The target is a nucleotidyl transferase of the AbiEii/AbiGii toxin family.

Target sequence: MPDWVRLFRIACAFIHQANAEQPLIDYWTFGGGTAMMLQIDHRESHDIDIFLPDPQLLAFLDPQKRDFKLEVGPTDYEGDGTRFLKLAFEGIGQIDFIVGSSMTTRPTIERIIEGEAVELETIPEIIVKKIYHRGSSIRPRDIFDIAAAAEKHADTIIEALRSYRGEVEGTLAALDKLNPDFVNGAIADLAIKTPYKSIAGTAIERTKTILRAV

Starting minibinder sequence: SKYDFRRMSDDELRALAKQLVEESVRTGDFLELYLLVAYFQDYKGHLFKWVEEKYPKVFRHVMWGESLNQ

Predicted structure:
Amino acid sequence: MPDWVRLFRIACAFIHQANAEQPLIDYWTFGGGTAMMLQIDHRESHDIDIFLPDPQLLAFLDPQKRDFKLEVGPTDYEGDGTRFLKLAFEGIGQIDFIVGSSMTTRPTIERIIEGEAVELETIPEIIVKKIYHRGSSIRPRDIFDIAAAAEKHADTIIEALRSYRGEVEGTLAALDKLNPDFVNGAIADLAIKTPYKSIAGTAIERTKTILRAV
Amino acid sequence: SKYDFRRMSDDELRALAKQLVEESVRTGDFLELYLLVAYFQDYKGHLFKWVEEKYPKVFRHVMWGESLNQ
């Protein structure tokens, strides 16, 4: 069983158990690198990113505040009580519950994933969230993800980012400050699928090109 | 990376950080140390802070490109 499948089932178990007495978490989206992998198959991704519309919902998912019956318990956790709750599972990966609203006109598509009805974030939504939330601290895997997504989604990504030109400029500034040898080394260390291996060495320049077109 | 960081305990990761700092300074090759610090940044926030505090010059070098000279 792939690690993302284990983590996804655990994330759903958290949400279902939080809703056991009252259905307080009635909307959430499946985003991030794993949601992108399920749509374009560009690299292995194992972490589960779940977006919630309301910071008050984080407390209902916090294993420090209530008991959960889980297949495997987290080995560590971190949260600020208002923006995120991150649960680490040693040897498997992490689940990140993140407070964040939809940012594009078509933010999700409905899918059945592991028997769960899921609002799966669209490629433009995933990319806009990366730029908005962490563009100024962009990571090597984000650079590769944007370059990979641009292969077939460039026009919709550019259009969606026009509402966030400030964050795009911040991301471009961050990209200009990176050590390209370290970043390219980290990208090369990703488990990249064969059709996308040819863009790994040019991911920085490809990402800059797409962002400049905004 | 020649290491599977996800399978390592905090104590093992701290020991590896000490090893990679020494090797990187000796050889001038900082890539594997960068990969470890980037992993700490993503998955082990307490170790990210710890490595910054314990090895500030090397940390600044791999993260921000600052010179190792005094």

All structures and binding effects described here are computed, not measured.

Trial 1 makes two replacements in the starting binder, S1H and Y34K. Ser1, at the N-terminus, has a backbone hydrogen bond to the target's Asp189, and Tyr34, in helix 2, rests against the target's Phe182. Predicted affinity rises sharply, and this variant becomes the reference, the design on which further replacements are made.

The binder shifts on the target. His1 hydrogen-bonds to Asp189 and lies against it, while Lys34 contacts target residues Asp181 and Phe182. The binder's Val37 and Ala38 take over from its Phe30 and Leu31 on Phe182, its Leu35 reaches Asp189, and its Arg6 loses a salt bridge to the target's Asp3. This trial alone cannot divide the credit between the replacements.

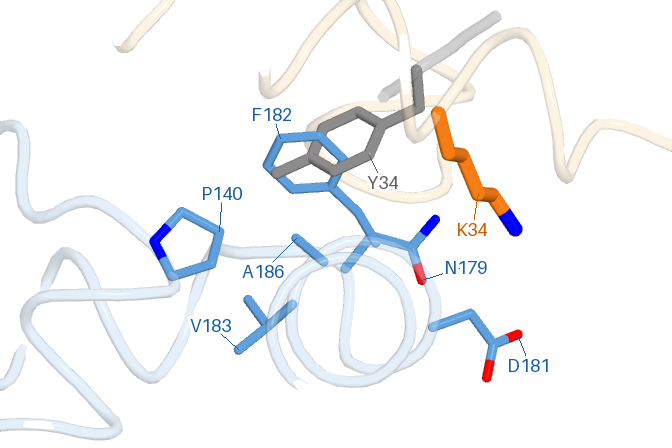
Y34K, with the old side chain in gray, the new one in orange, and target residues including Asp181 and Phe182 in blue. Only one of the repeated predictions is pictured each time, with dashes for its possible hydrogen bonds; the discussion ignores those that don't recur across predictions.

Trial 2 applies H1S, taking away the histidine that meets the target's Asp189. The predicted effect is strongly negative, so the reference keeps His1. Serine finds no stable contact, and the binder shifts again. Since Lys34 is still present, the earlier gain appears to depend on position 1, perhaps through its influence on how the binder sits.

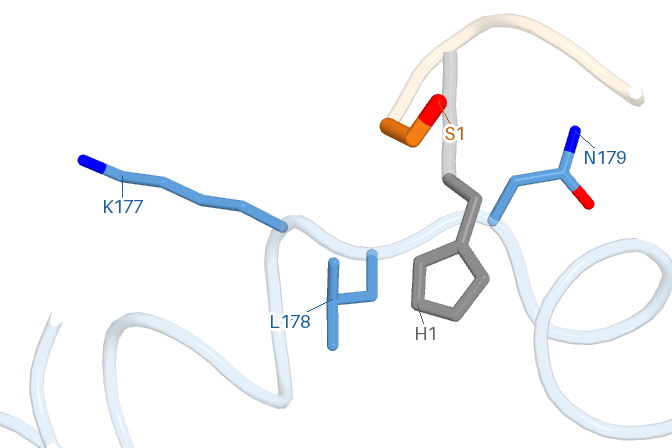
H1S, with the old binder superimposed on the new pose and target residues Lys177, Leu178 and Asn179 drawn.

Trial 3 introduces H61R in helix 4, where His61 has a backbone hydrogen bond to the target's Asn179. The variant is less likely to bind, by the model, and is set aside. Arg61 keeps the same bond, as a main-chain interaction often allows, so the contacts do not explain the loss.

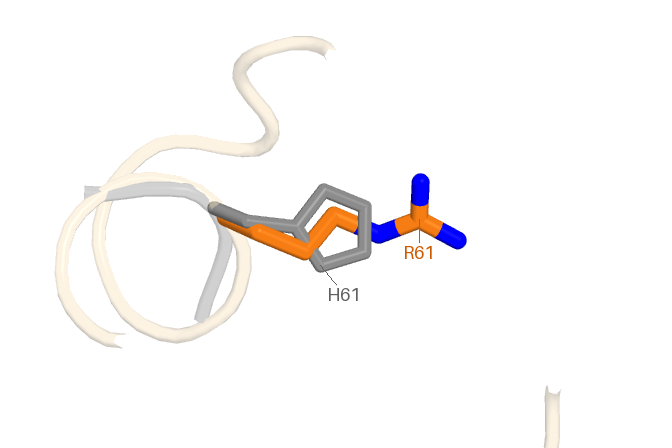
H61R, with no target residue near enough to be drawn.

Trial 4 combines Y43A and W64Y. Tyr43, in helix 2, hydrogen-bonds to the target's Asp47 and Arg141 and leans on its Asp47 and Gln94. Trp64, in helix 4, lies against the target's Lys177 and Leu178. The pair is predicted to be neutral, and the reference stands.

Tyr64 keeps the tryptophan's partners, as another aromatic ring plausibly would, while Ala43 only grazes Gln94. The binder's Arg6 regains its salt bridge to the target's Asp3, and the binder's Asp42 loses one to the target's Arg139. Either Tyr43 contributes less than its contacts suggest, or the other changes compensate.

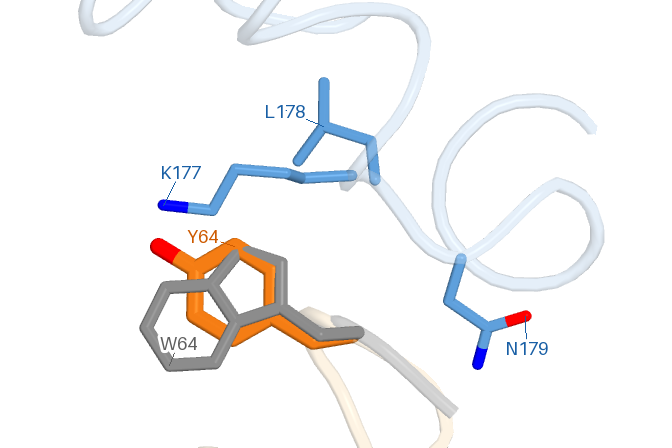
W64Y beside target residues Lys177, Leu178 and Asn179.

Trial 5 tests V62H. Val62, in helix 4, has a backbone hydrogen bond to the target's Asn179 and sits against the target's Phe182. Predicted affinity falls steeply, and valine stays. The model cannot place this variant reliably, so there are no new contacts to read. A larger, more polar ring may be a poor substitute for a compact hydrophobic group beside phenylalanine.

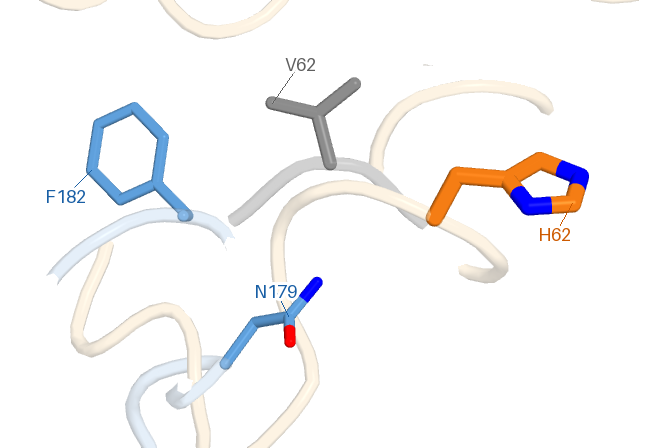
V62H, overlaid on the earlier design's pose, with target residues Asn179 and Phe182.

Trial 6 makes V62S at the same valine, next to the target's Asn179 and Phe182. This replacement is predicted to be strongly deleterious and is discarded. Again the binder's placement is uncertain. Serine is small, so excess bulk cannot explain both results; the loss of valine's nonpolar, branched shape is a likelier common cause.

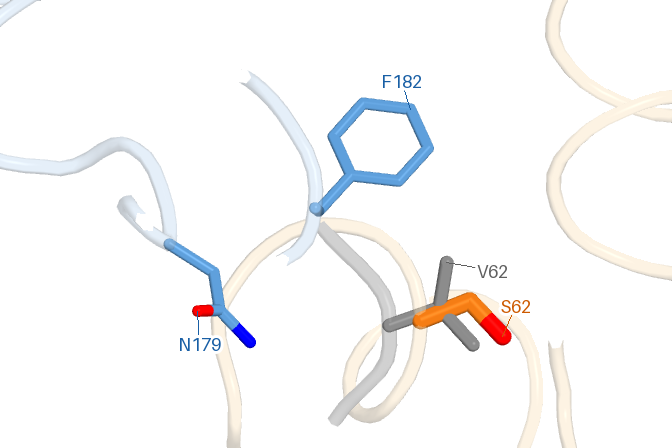
V62S near target residues Asn179 and Phe182.

Trial 7 pairs L35F with H61L. Leu35, in helix 2, touches the target's Asp189, and His61 has its backbone bond to the target's Asn179. By the model, the variant is much less likely to bind, leaving the reference unchanged. The new residues preserve those contacts, although the binder's Lys34 comes away from the target's Asp181. That hardly explains so large a drop, and neither replacement can be blamed alone.

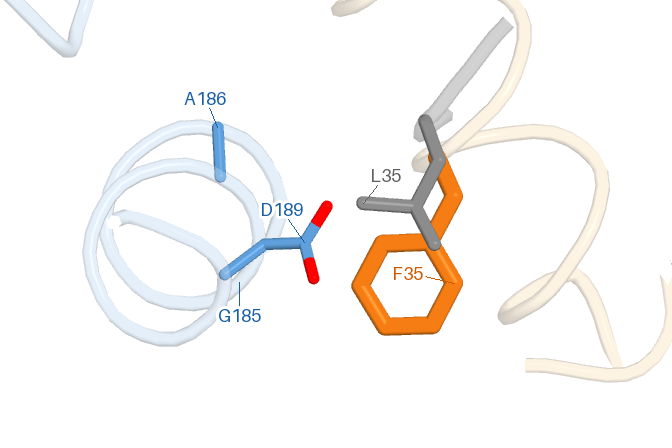
L35F with target residues Gly185, Ala186 and Asp189.

Trial 8 applies K34Y, restoring the starting residue where Lys34 contacts the target's Asp181 and Phe182. The replacement is predicted to be beneficial, and the variant becomes the reference, carrying His1 and Tyr34 forward.

Tyr34 touches the same residues, and the binder's Arg6 recovers its salt bridge to the target's Asp3. A broad aromatic ring may fit against Phe182 better than a flexible, charged chain. The comparison also untangles trial 1: S1H supplies the gain, and Y34K is a cost hidden within it.

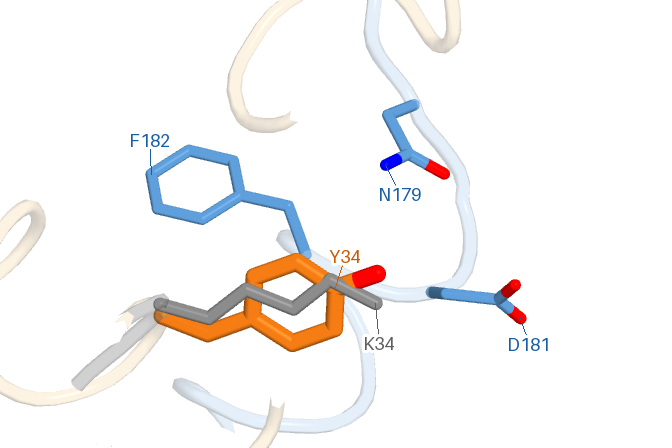
K34Y alongside target residues Asn179, Asp181 and Phe182.

Trial 9 uses Y43F to remove the hydroxyl from Tyr43, which hydrogen-bonds to the target's Asp47 and Arg141 and also contacts its Gln94. The predicted effect is large and negative, so tyrosine is retained. No dependable bound arrangement emerges. Lost hydrogen bonds cannot be the whole reason, since alanine also lacks them in trial 4, albeit in a different background. Possibly a bulky, wholly nonpolar ring suits this charged patch less well than a small side chain does.

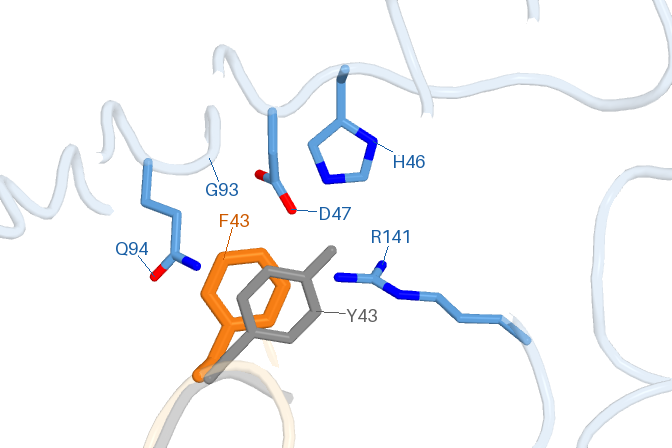
Y43F, overlaid on the earlier design's pose, with target residues including Asp47, Gln94 and Arg141.

Trial 10 changes the N-terminal loop through H1M and R6N. His1 is hydrogen-bonded to the target's Asp189, and Arg6 pairs with the target's Asp3. Predicted affinity holds about level, and the reference is kept. Met1 only brushes Asp189, and Asn6 makes faint contact with the target's Glu90 and Gly91. Neither original interaction seems essential, which cautions against attributing histidine's advantage over serine to its hydrogen bond alone.

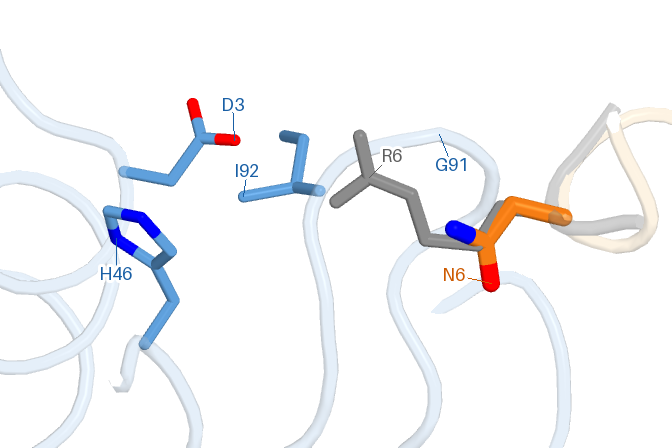
R6N with target residues Asp3, His46, Gly91 and Ile92.

Trial 11 brings together D42E and M63V. Asp42, in helix 2, forms salt bridges with the target's Arg139 and Arg141. Met63, in helix 4, bonds backbone to backbone with the target's Asn179 and touches its Phe182. The combination is predicted to be neutral and is not adopted.

Glu42 maintains the salt bridges, suggesting that negative charge matters more here than side-chain length. Val63 keeps the main-chain bond but no longer reaches Phe182, and the binder's Gln41 loses its backbone hydrogen bond to Arg139.

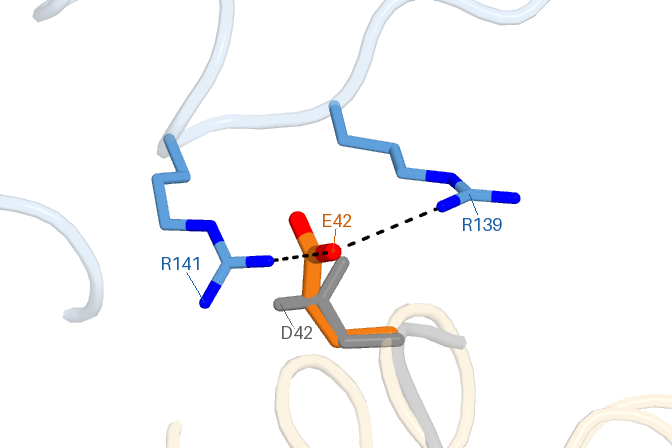
D42E beside target residues Arg139 and Arg141.

Trial 12 introduces V37I in helix 2 and V62R in helix 4. Both valines lie against the target's Phe182, and Val62 also has its backbone bond to the target's Asn179. Predicted affinity falls a long way, and the reference keeps its valines.

Arg62 retains the old contacts, but Ile37 has no lasting contact with the target, and the binder's Asp42 stops packing against the target's Arg141. A polar residue at position 62 is again suspect, though the replacement at 37 could also be responsible.

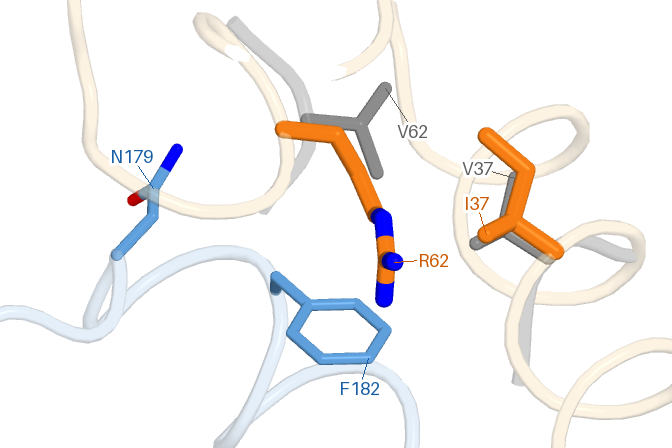
V62R and V37I with target residues Asn179 and Phe182.

Trial 13 makes L35M and Y43R. Leu35 rests on the target's Asp189, while Tyr43 engages the target's Asp47, Gln94 and Arg141. The model finds the variant about as likely to bind as the reference, which remains in place. Met35 still touches Asp189, and Arg43 exchanges the tyrosine's contacts for a salt bridge to Asp47. This fits the idea that a large residue at 43 needs a polar group.

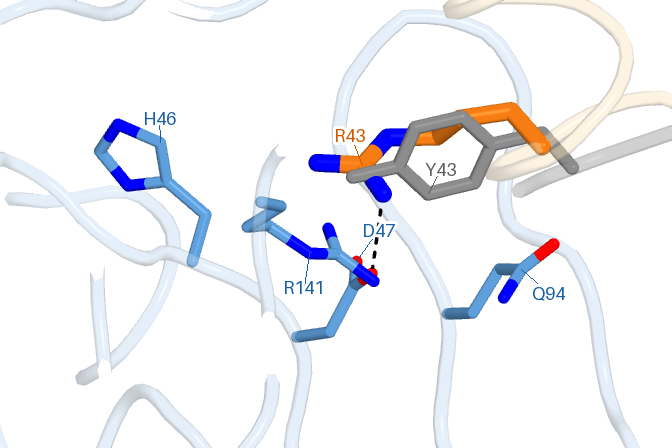
Y43R among target residues His46, Asp47, Gln94 and Arg141.

Trial 14 combines H1N and Y34M, replacing the histidine on the target's Asp189 and the tyrosine on its Asp181 and Phe182. The predicted effect is negligible, and neither is carried forward. Asn1 scarcely reaches Asp189, whereas Met34 keeps the tyrosine's partners. A sizeable uncharged side chain may therefore be enough at position 34, even without a ring.

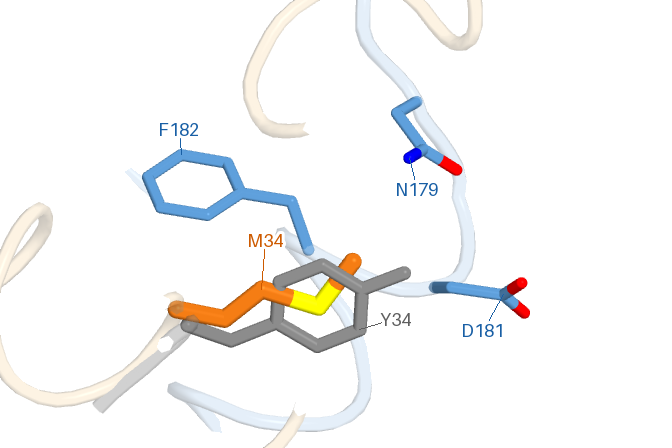
Y34M next to target residues Asn179, Asp181 and Phe182.

Trial 15 tests R6Y with Q41T. Arg6 forms the salt bridge to the target's Asp3, and Gln41, in helix 2, lies against the target's Arg139 and has a backbone hydrogen bond to it. Predicted affinity is essentially unchanged, so the reference stays. Tyr6 gives up the salt bridge and settles against the target's Gly93, while Thr41 reproduces the glutamine's contacts, probably because they depend little on the side chain's length.

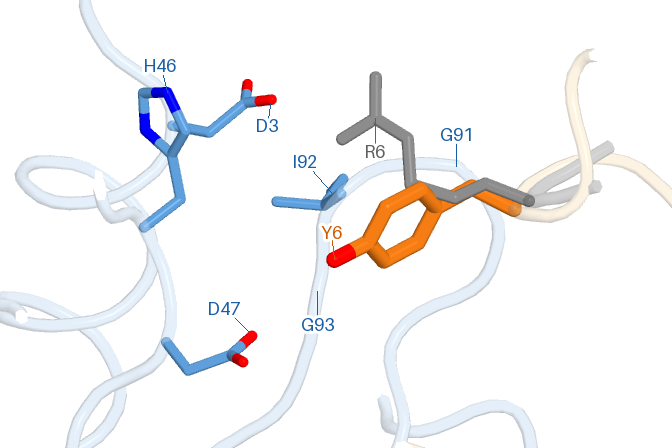
R6Y with target residues including Asp3, Gly91, Ile92 and Gly93.

The best design overall is the reference from trial 8. It differs from the start only by S1H, yet its predicted binding is far better, and its interface is modelled with confidence.

Final sequence: HKYDFRRMSDDELRALAKQLVEESVRTGDFLELYLLVAYFQDYKGHLFKWVEEKYPKVFRHVMWGESLNQ

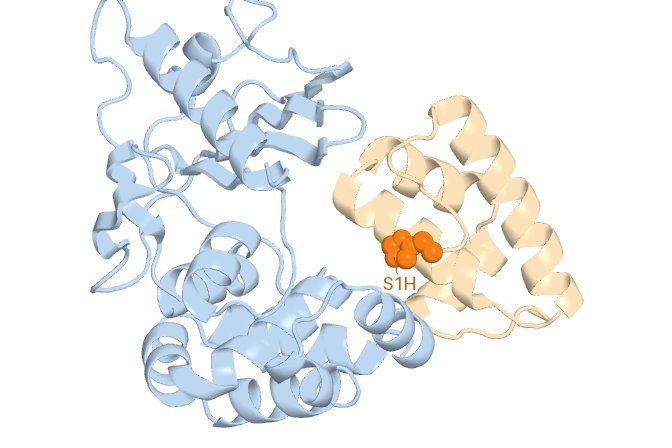
The whole final complex, with the target in pale blue, the binder in pale orange and the side chain changed by S1H as orange spheres.

The predictions favor a binder that surrounds the target's Phe182 with largely nonpolar side chains, here binder residues Tyr34, Val37, Ala38, Val62 and Met63. Position 62 does best with valine, and position 34 prefers tyrosine to lysine, with methionine tolerated in a paired replacement. The backbone of binder residues 61 to 63 holds the target's Asn179, and an aromatic residue at 64 covers the target's Lys177 and Leu178. At the charged patch, the model favors an acidic binder residue 42 facing the target's Arg139 and Arg141, and tyrosine at 43 facing its Asp47, although arginine and alanine are accepted in combinations. Binder position 1 suits histidine, with methionine and asparagine likewise tolerated, while positions 6 and 41 appear permissive.

The predictions argue against serine at binder position 1, phenylalanine at 43, arginine at 61, and histidine or serine at 62. They also disfavor L35F with H61L and V37I with V62R, where the individual effects remain unresolved.